User: What surface of the target does this antibody Fv cover? The target is an archaeal plasmid stabilization system protein.

Target sequence: MGRYSVLISKKADKFLSSKIDKKIKRKILDEILDLEDFPFLALSHDMAKIKGRDNYYRFRIGSVRIIFRIEKSDRKIFIEKIDLRGSAYK

Starting design: VH: EVQLVQSGAEVKKPGESLKISCKGSGYIFTFADIGWVRQMPGKGLEWMGIINPEESETRYSPSFQGQVTISADKSISTAYLQWSSLKASDTAMYYCARARLKDYSYVLDIWGQGTMVTVSS VL: DIQMTQSPSTLSASVGDRVTITCRASQSISNYLAWYQQRPGKAPKLLIYKASTLHSGVPSRFSGSGSGTEFTLTISSLQPDDFATYYCQHSDKSPPTITFGQGTKVEIK

Predicted complex (target, then binder):
Amino acid sequence: MGRYSVLISKKADKFLSSKIDKKIKRKILDEILDLEDFPFLALSHDMAKIKGRDNYYRFRIGSVRIIFRIEKSDRKIFIEKIDLRGSAYK
Amino acid sequence: EVQLVQSGAEVKKPGESLKISCKGSGYIFTFADIGWVRQMPGKGLEWMGIINPEESETRYSPSFQGQVTISADKSISTAYLQWSSLKASDTAMYYCARARLKDYSYVLDIWGQGTMVTVSS
Amino acid sequence: DIQMTQSPSTLSASVGDRVTITCRASQSISNYLAWYQQRPGKAPKLLIYKASTLHSGVPSRFSGSGSGTEFTLTISSLQPDDFATYYCQHSDKSPPTITFGQGTKVEIK
Repeated sequence: MGRYSVLISKKADKFLSSKIDKKIKRKILDEILDLEDFPFLALSHDMAKIKGRDNYYRFRIGSVRIIFRIEKSDRKIFIEKIDLRGSAYK
Repeated sequence: EVQLVQSGAEVKKPGESLKISCKGSGYIFTFADIGWVRQMPGKGLEWMGIINPEESETRYSPSFQGQVTISADKSISTAYLQWSSLKASDTAMYYCARARLKDYSYVLDIWGQGTMVTVSS
Repeated sequence: DIQMTQSPSTLSASVGDRVTITCRASQSISNYLAWYQQRPGKAPKLLIYKASTLHSGVPSRFSGSGSGTEFTLTISSLQPDDFATYYCQHSDKSPPTITFGQGTKVEIK
């Protein structure tokens, strides 16, 4: 079973470099690494497909939402956006 | 392919310096820590230390404090283990491992293939 | 500091046997215990963490149990690839410390 490689966009990287609590940041980073086991871990997380956007998913860690895209052929996952709950999302 | 690839085996003499490497690929290197583990021939696993590669913050096992240097270069996704003066008792297999903090405990979920270091006159 | 003591040090078993390995902590560690397998000549690999959570890709014949000071790793039906040395491991976050048990070698009978 091959693991997915997880990559991060400039936008998401900038969020992780912002003023966020260190403990929350470490949990976000660890949860992102769990995506390496997609799709077998998708059912154990607060995860959903994004309506109207092919291959896009979101999951939540408390008040934080993570938007990612899956490229199955290359076995890559791209973290596209990370934001706080209640932010303009669409 | 998420992996850690270590530098090759070393044969050294007492008193020589050595720096071995552990390169991560297939994951964002700064998202987890790197631990170093020693295994002397025929013996068990011994934790040596851990580094957070984003901040280069290190913690050593008391048994290894002052005996080795752990460092990282995040720009090339590589961690290092270094001796300034090798001893014959440093003969061992050295593993690097990706350390993830699961709640309050570290878990070593990806291991390098190991680097054999032999120190003899 | 916390010591991790495994038993037995060595056990002999046949393919198909049920194998149980014990790890004891010198003081309570809640469920923060992991199990690793090391086949001869190979790097260790993670089997179980948080006492009973099976790591991704690990066969379901492996299971872990316990909390506090006593933990077990069970192999329900031993396979040829399971002849290896098994290590338990505990760690604390603050300060970061990682402690391995001394290992249990599972040999062919």

Expert: It covers a mostly helical face and an adjoining strand. Target Ile8, Leu16, Leu29, Ile32 and Leu33 form a hydrophobic patch, with Lys22 and Arg26 to one side and an acidic run from Asp30 to Asp37 nearby. Numbering is sequential along each chain, not an antibody scheme. All structures and outcomes here are computed predictions of the interface, not measurements. Each step is compared with the reference, the best design so far.

User: What does VH I28T+L101W do?

Expert: Predicted binding is weaker. In CDR-H1, Ile28 rests against target Leu7 and Ile8, whereas threonine only grazes Val6 and Ile8. In CDR-H3, tryptophan lies against target Arg26, which leucine hardly reached, and VH Gly26 gains a backbone hydrogen bond to target Val6. Lost hydrophobic packing may outweigh these gains, but neither mutation is tested alone.

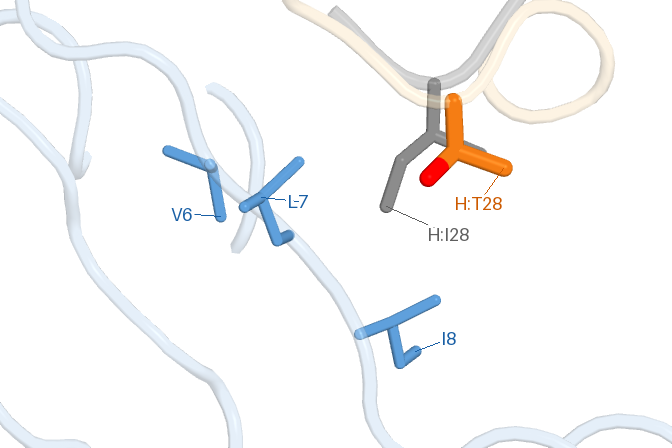
VH I28T, with the old side chain gray, the new one orange, and target Val6, Leu7 and Ile8 blue. Here and below, any dashes link polar atoms that lie close in one sampled model; only those that persist from model to model count as bonds in the text.

User: And VH I28T+R100G?

Expert: This is predicted to be very harmful. Arg100 in CDR-H3 forms salt bridges with target Asp30 and Asp34, hydrogen-bonds to the Asp30 backbone and leans on Leu33. Glycine has no side chain to do this, and the variant cannot be placed reliably on the target.

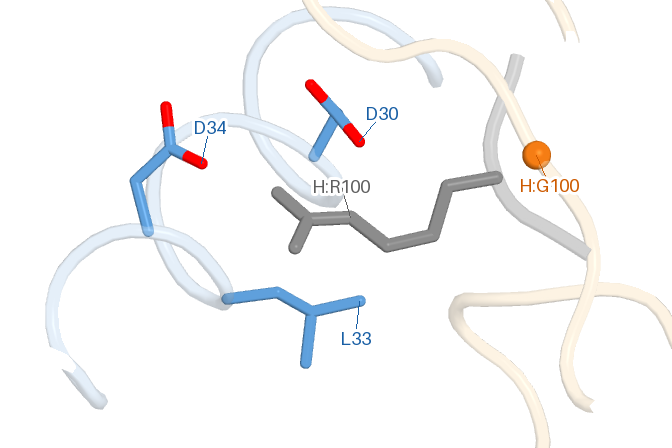
VH R100G laid onto the reference pose, with target Asp30, Leu33 and Asp34.

User: What about VH R100G+L101K?

Expert: Predicted binding is far weaker, again without a dependable pose. Lysine replaces a leucine that only brushed target Arg26 and Asp30. A positive charge next door apparently cannot stand in for VH Arg100, so the starting design remains the reference.

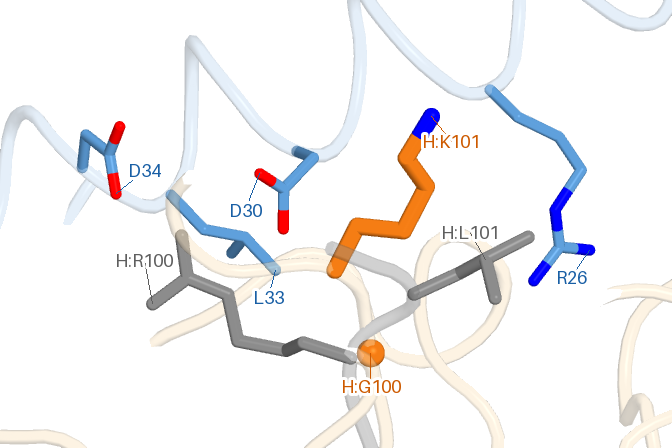
VH R100G+L101K laid onto the reference pose, with target Arg26, Asp30, Leu33 and Asp34.

User: How does VH F31Y + VL S56T fare?

Expert: The pair is predicted to be helpful and becomes the reference. Phe31 in CDR-H1 sits on target Leu16, Leu29, Ile32 and Leu33. Tyrosine keeps these contacts, adds Ile8 and hydrogen-bonds to Asp13, suiting a greasy patch with a polar rim. In CDR-L2, threonine preserves serine's hydrogen bond to target Asp37. The VH Gly26 backbone bond to target Val6 also appears.

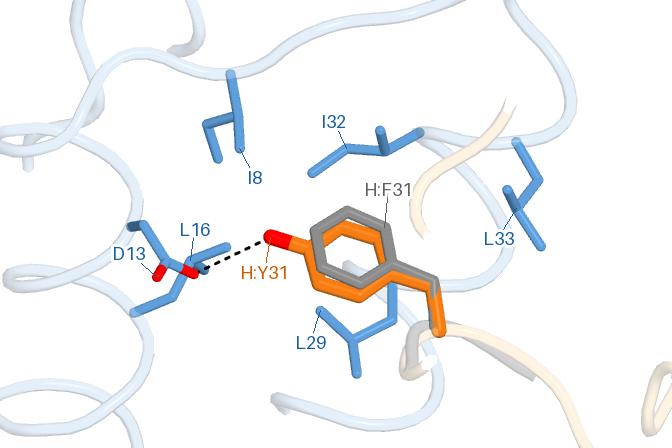
VH F31Y with target Ile8, Asp13, Leu16, Leu29, Ile32 and Leu33.

User: What happens with VL T56S+I98L?

Expert: It is predicted to be harmless, with no gain, so the reference stays. Either hydroxyl at VL 56 bonds to target Asp37, and neither residue at position 98 in CDR-L3 steadily touches the target. The VH Gly26 bond disappears at no evident cost. This suggests that VH Tyr31 supplied the previous gain.

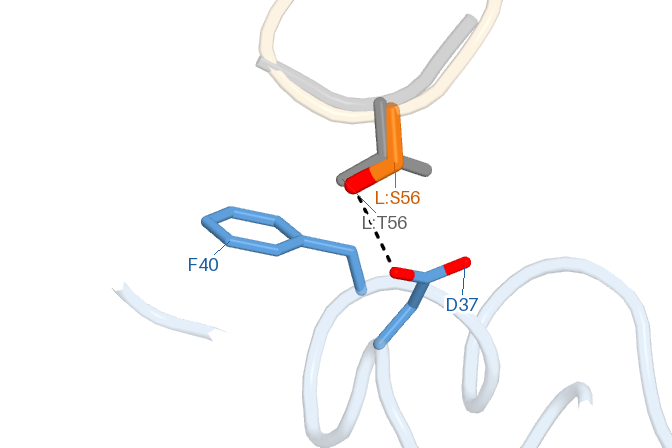
VL T56S with target Asp37 and Phe40.

User: And VH G26L+R100Y?

Expert: Predicted binding becomes much weaker, and no trustworthy pose emerges. Tyrosine cannot reproduce the salt bridges from VH Arg100 to target Asp30 and Asp34. Leucine may also disturb CDR-H1 where Gly26 bonds to the target Val6 backbone, so the two effects cannot be separated.

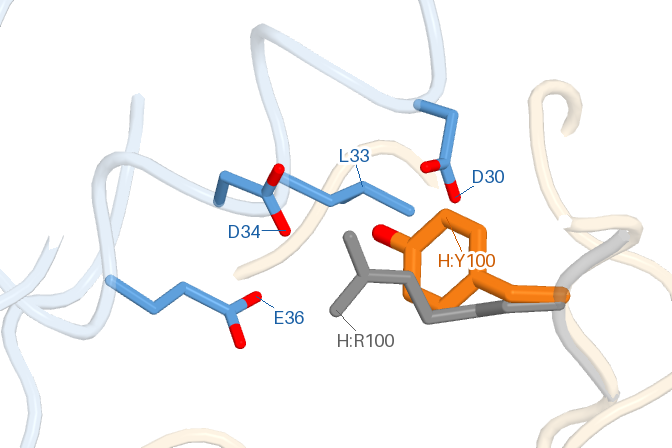
VH R100Y laid onto the reference pose, with target Asp30, Leu33, Asp34 and Glu36.

User: What does VH R98F do alone?

Expert: This mutation is predicted to be severely harmful. Arg98, at the base of CDR-H3, pairs with target Glu36 despite lying near the like-charged Arg3. With phenylalanine the model finds no convincing placement, suggesting that the salt bridge matters more than the repulsion.

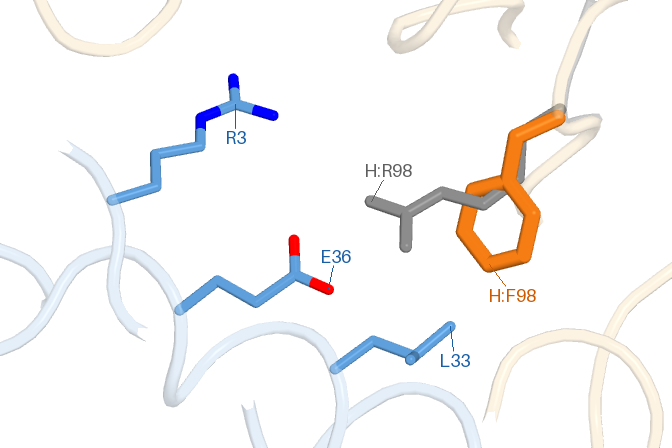
VH R98F laid onto the reference pose, with target Arg3, Leu33 and Glu36.

User: How about VH Y27R + VL P96A?

Expert: Predicted binding is stronger, making this the new reference. Tyr27 in CDR-H1 lies on target Leu33; arginine instead runs along Ile8 and forms a salt bridge with Asp13. The pose shifts: VH Tyr31 adds contacts with target Ser17 and the Asp13 backbone, and VH Glu54 pairs with target Lys25. VH Glu1, Val2 and Gly26 lose their contacts with target Ser5, Glu36 and Val6. VL 96 makes no steady contact either way, so the arginine is the likelier cause, though it is not isolated.

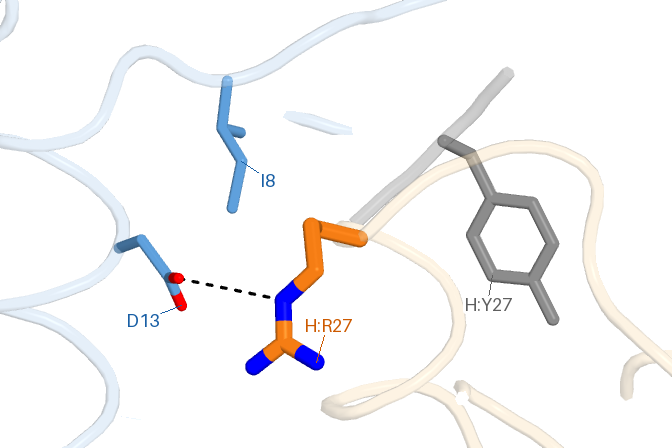
VH Y27R with target Ile8 and Asp13, the old binder laid onto the new pose.

User: What comes of VH I28L+D33T?

Expert: These CDR-H1 mutations are predicted to be very harmful. Ile28 contacts target Ile8 and Leu29, while leucine meets Val6, Ile8 and Ile32. Threonine gives up the salt bridge from Asp33 to target Arg26, and VH Glu55 switches from Arg26 to target Lys25. VH Glu1 and Val2 regain their contacts, but VH Tyr31 leaves target Ser17. Losing both acidic partners of Arg26 is a plausible cause, although leucine could contribute.

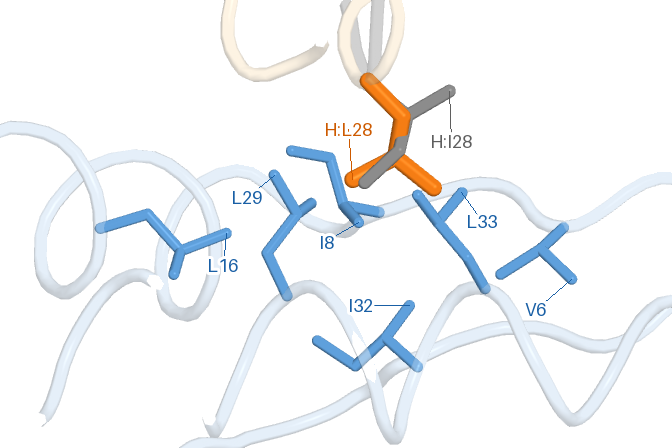
VH I28L with target Val6, Ile8, Leu16, Leu29, Ile32 and Leu33.

User: And VH R27N+Y31K?

Expert: Predicted binding is far weaker. Both original residues engage target Ile8 and Asp13, with Tyr31 also covering Leu16, Ser17 and Leu29. The binder now adopts a different pose, where neither replacement holds a steady contact. Asparagine lacks arginine's charge and reach, and lysine is probably a poor substitute for a ring on a hydrophobic patch.

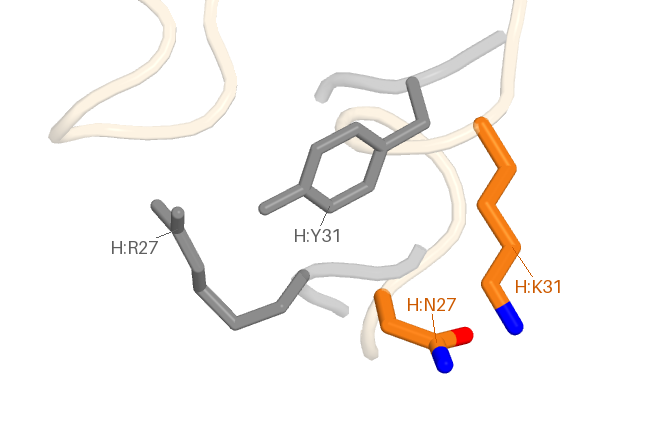
VH R27N+Y31K, the old binder laid onto the new pose, with no target residue close enough to draw.

User: What about VH E54I?

Expert: It is predicted to be helpful and is carried forward as the reference. Glu54 in CDR-H2 forms a salt bridge with target Lys25. Isoleucine instead nestles against Lys22, Lys25, Arg26 and Leu29, and VH Ile28 gains target Leu33. VH Glu55 and Glu57 lose their salt bridges to target Lys22. Lysine and arginine have long hydrocarbon stems, and covering these beside Leu29 seems worth more than the lost charge pairs.

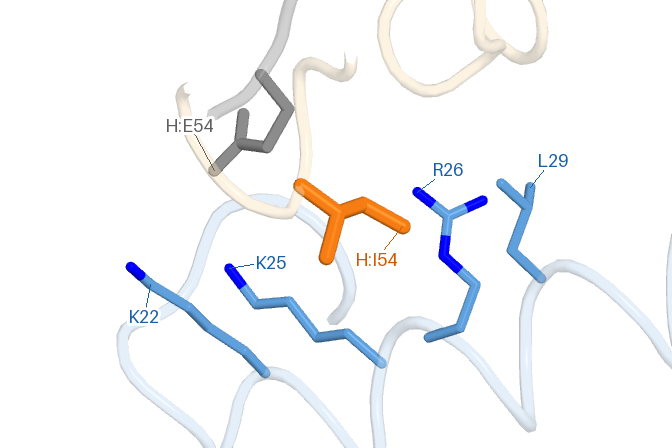
VH E54I with target Lys22, Lys25, Arg26 and Leu29, the old binder laid onto the new pose.

User: What does VL T56V change?

Expert: Predicted binding is about the same, and threonine is retained. It touches target Arg3 and hydrogen-bonds to Asp37, while the similarly shaped valine simply rests against Asp37. That hydrogen bond appears dispensable.

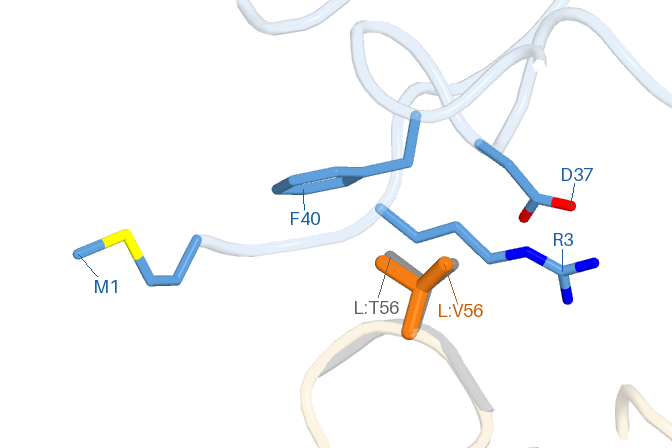
VL T56V with target Met1, Arg3, Asp37 and Phe40.

User: How does VH R27K+R98S turn out?

Expert: The combination is predicted to be highly harmful, leaving the pose unresolved. Lysine keeps the charge that Arg27 offers target Asp13, but serine is uncharged and too short to replace Arg98 against Glu36 and Leu33. Given R98F, serine is the likelier culprit; lysine's own effect is unknown.

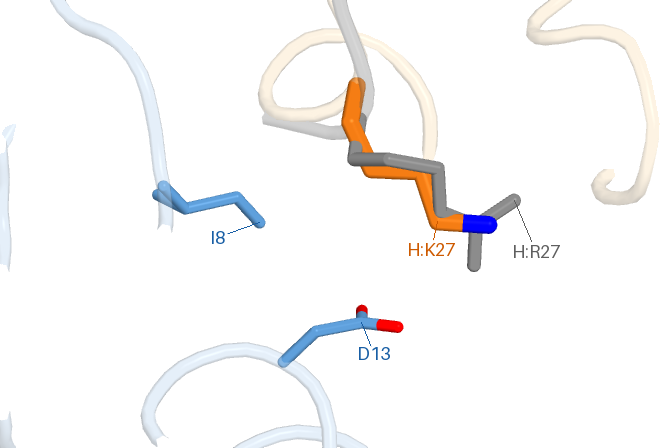
VH R27K with target Ile8 and Asp13.

User: And VL Y49F?

Expert: It is predicted to be harmless, without improving on the reference. This framework position has no lasting target contact with or without the hydroxyl, and tyrosine stays.

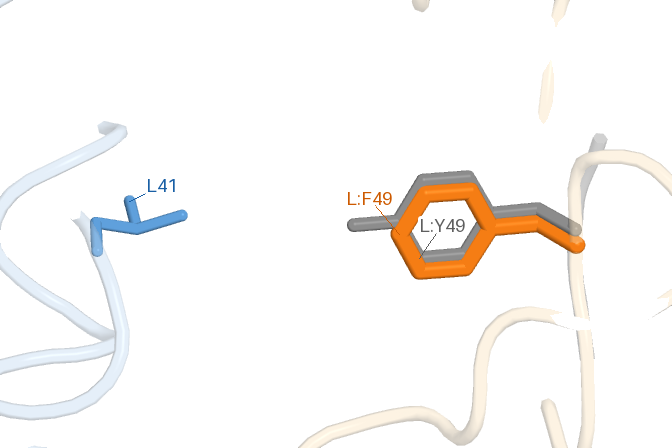
VL Y49F with target Leu41.

User: What about VH R98Y?

Expert: Predicted binding is much weaker, with no reliable pose. Tyrosine can donate a hydrogen bond, but lacks the charge that pairs Arg98 with target Glu36. As with phenylalanine, a ring seems unable to replace arginine here.

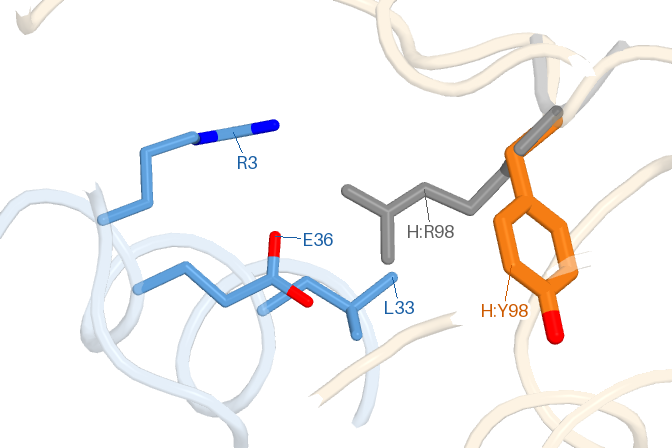
VH R98Y laid onto the reference pose, with target Arg3, Leu33 and Glu36.

User: Which design is best overall?

Expert: The one carrying VH Y27R+F31Y+E54I and VL S56T+P96A. Its predicted binding is far stronger than the starting design's, and its interface is confidently modelled.

Final design: VH: EVQLVQSGAEVKKPGESLKISCKGSGRIFTYADIGWVRQMPGKGLEWMGIINPIESETRYSPSFQGQVTISADKSISTAYLQWSSLKASDTAMYYCARARLKDYSYVLDIWGQGTMVTVSS VL: DIQMTQSPSTLSASVGDRVTITCRASQSISNYLAWYQQRPGKAPKLLIYKASTLHTGVPSRFSGSGSGTEFTLTISSLQPDDFATYYCQHSDKSPATITFGQGTKVEIK

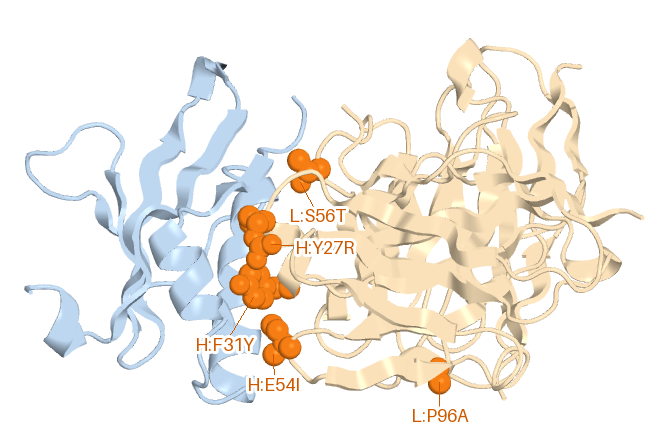
The whole final complex, with the target pale blue, the binder pale orange and side chains that differ from the start as orange spheres.

User: What does this target want from a binder?

Expert: The predictions favor a hydrophobic center flanked by matched charges, supplied mostly by VH. Tyr31 and Ile28 cover the target patch around Ile8 and Leu29, and Ile54 extends that cover onto the stems of nearby basic residues. Target Asp13 suits the hydroxyl of VH Tyr31 and a long positive side chain at VH 27. The acidic run calls for arginines at VH 98 and 100, facing Glu36 and Asp34, while target Arg26 pairs with acidic VH Asp33 and Glu55.

The predictions most clearly disfavor replacing VH Arg98. Replacing VH Arg100, removing the charge at VH 27 or 33, shrinking VH Ile28 and putting lysine at VH 31 also look risky, though these appear only in paired mutations. VL 49, 56 and 98 tolerate conservative changes, with no predicted gain.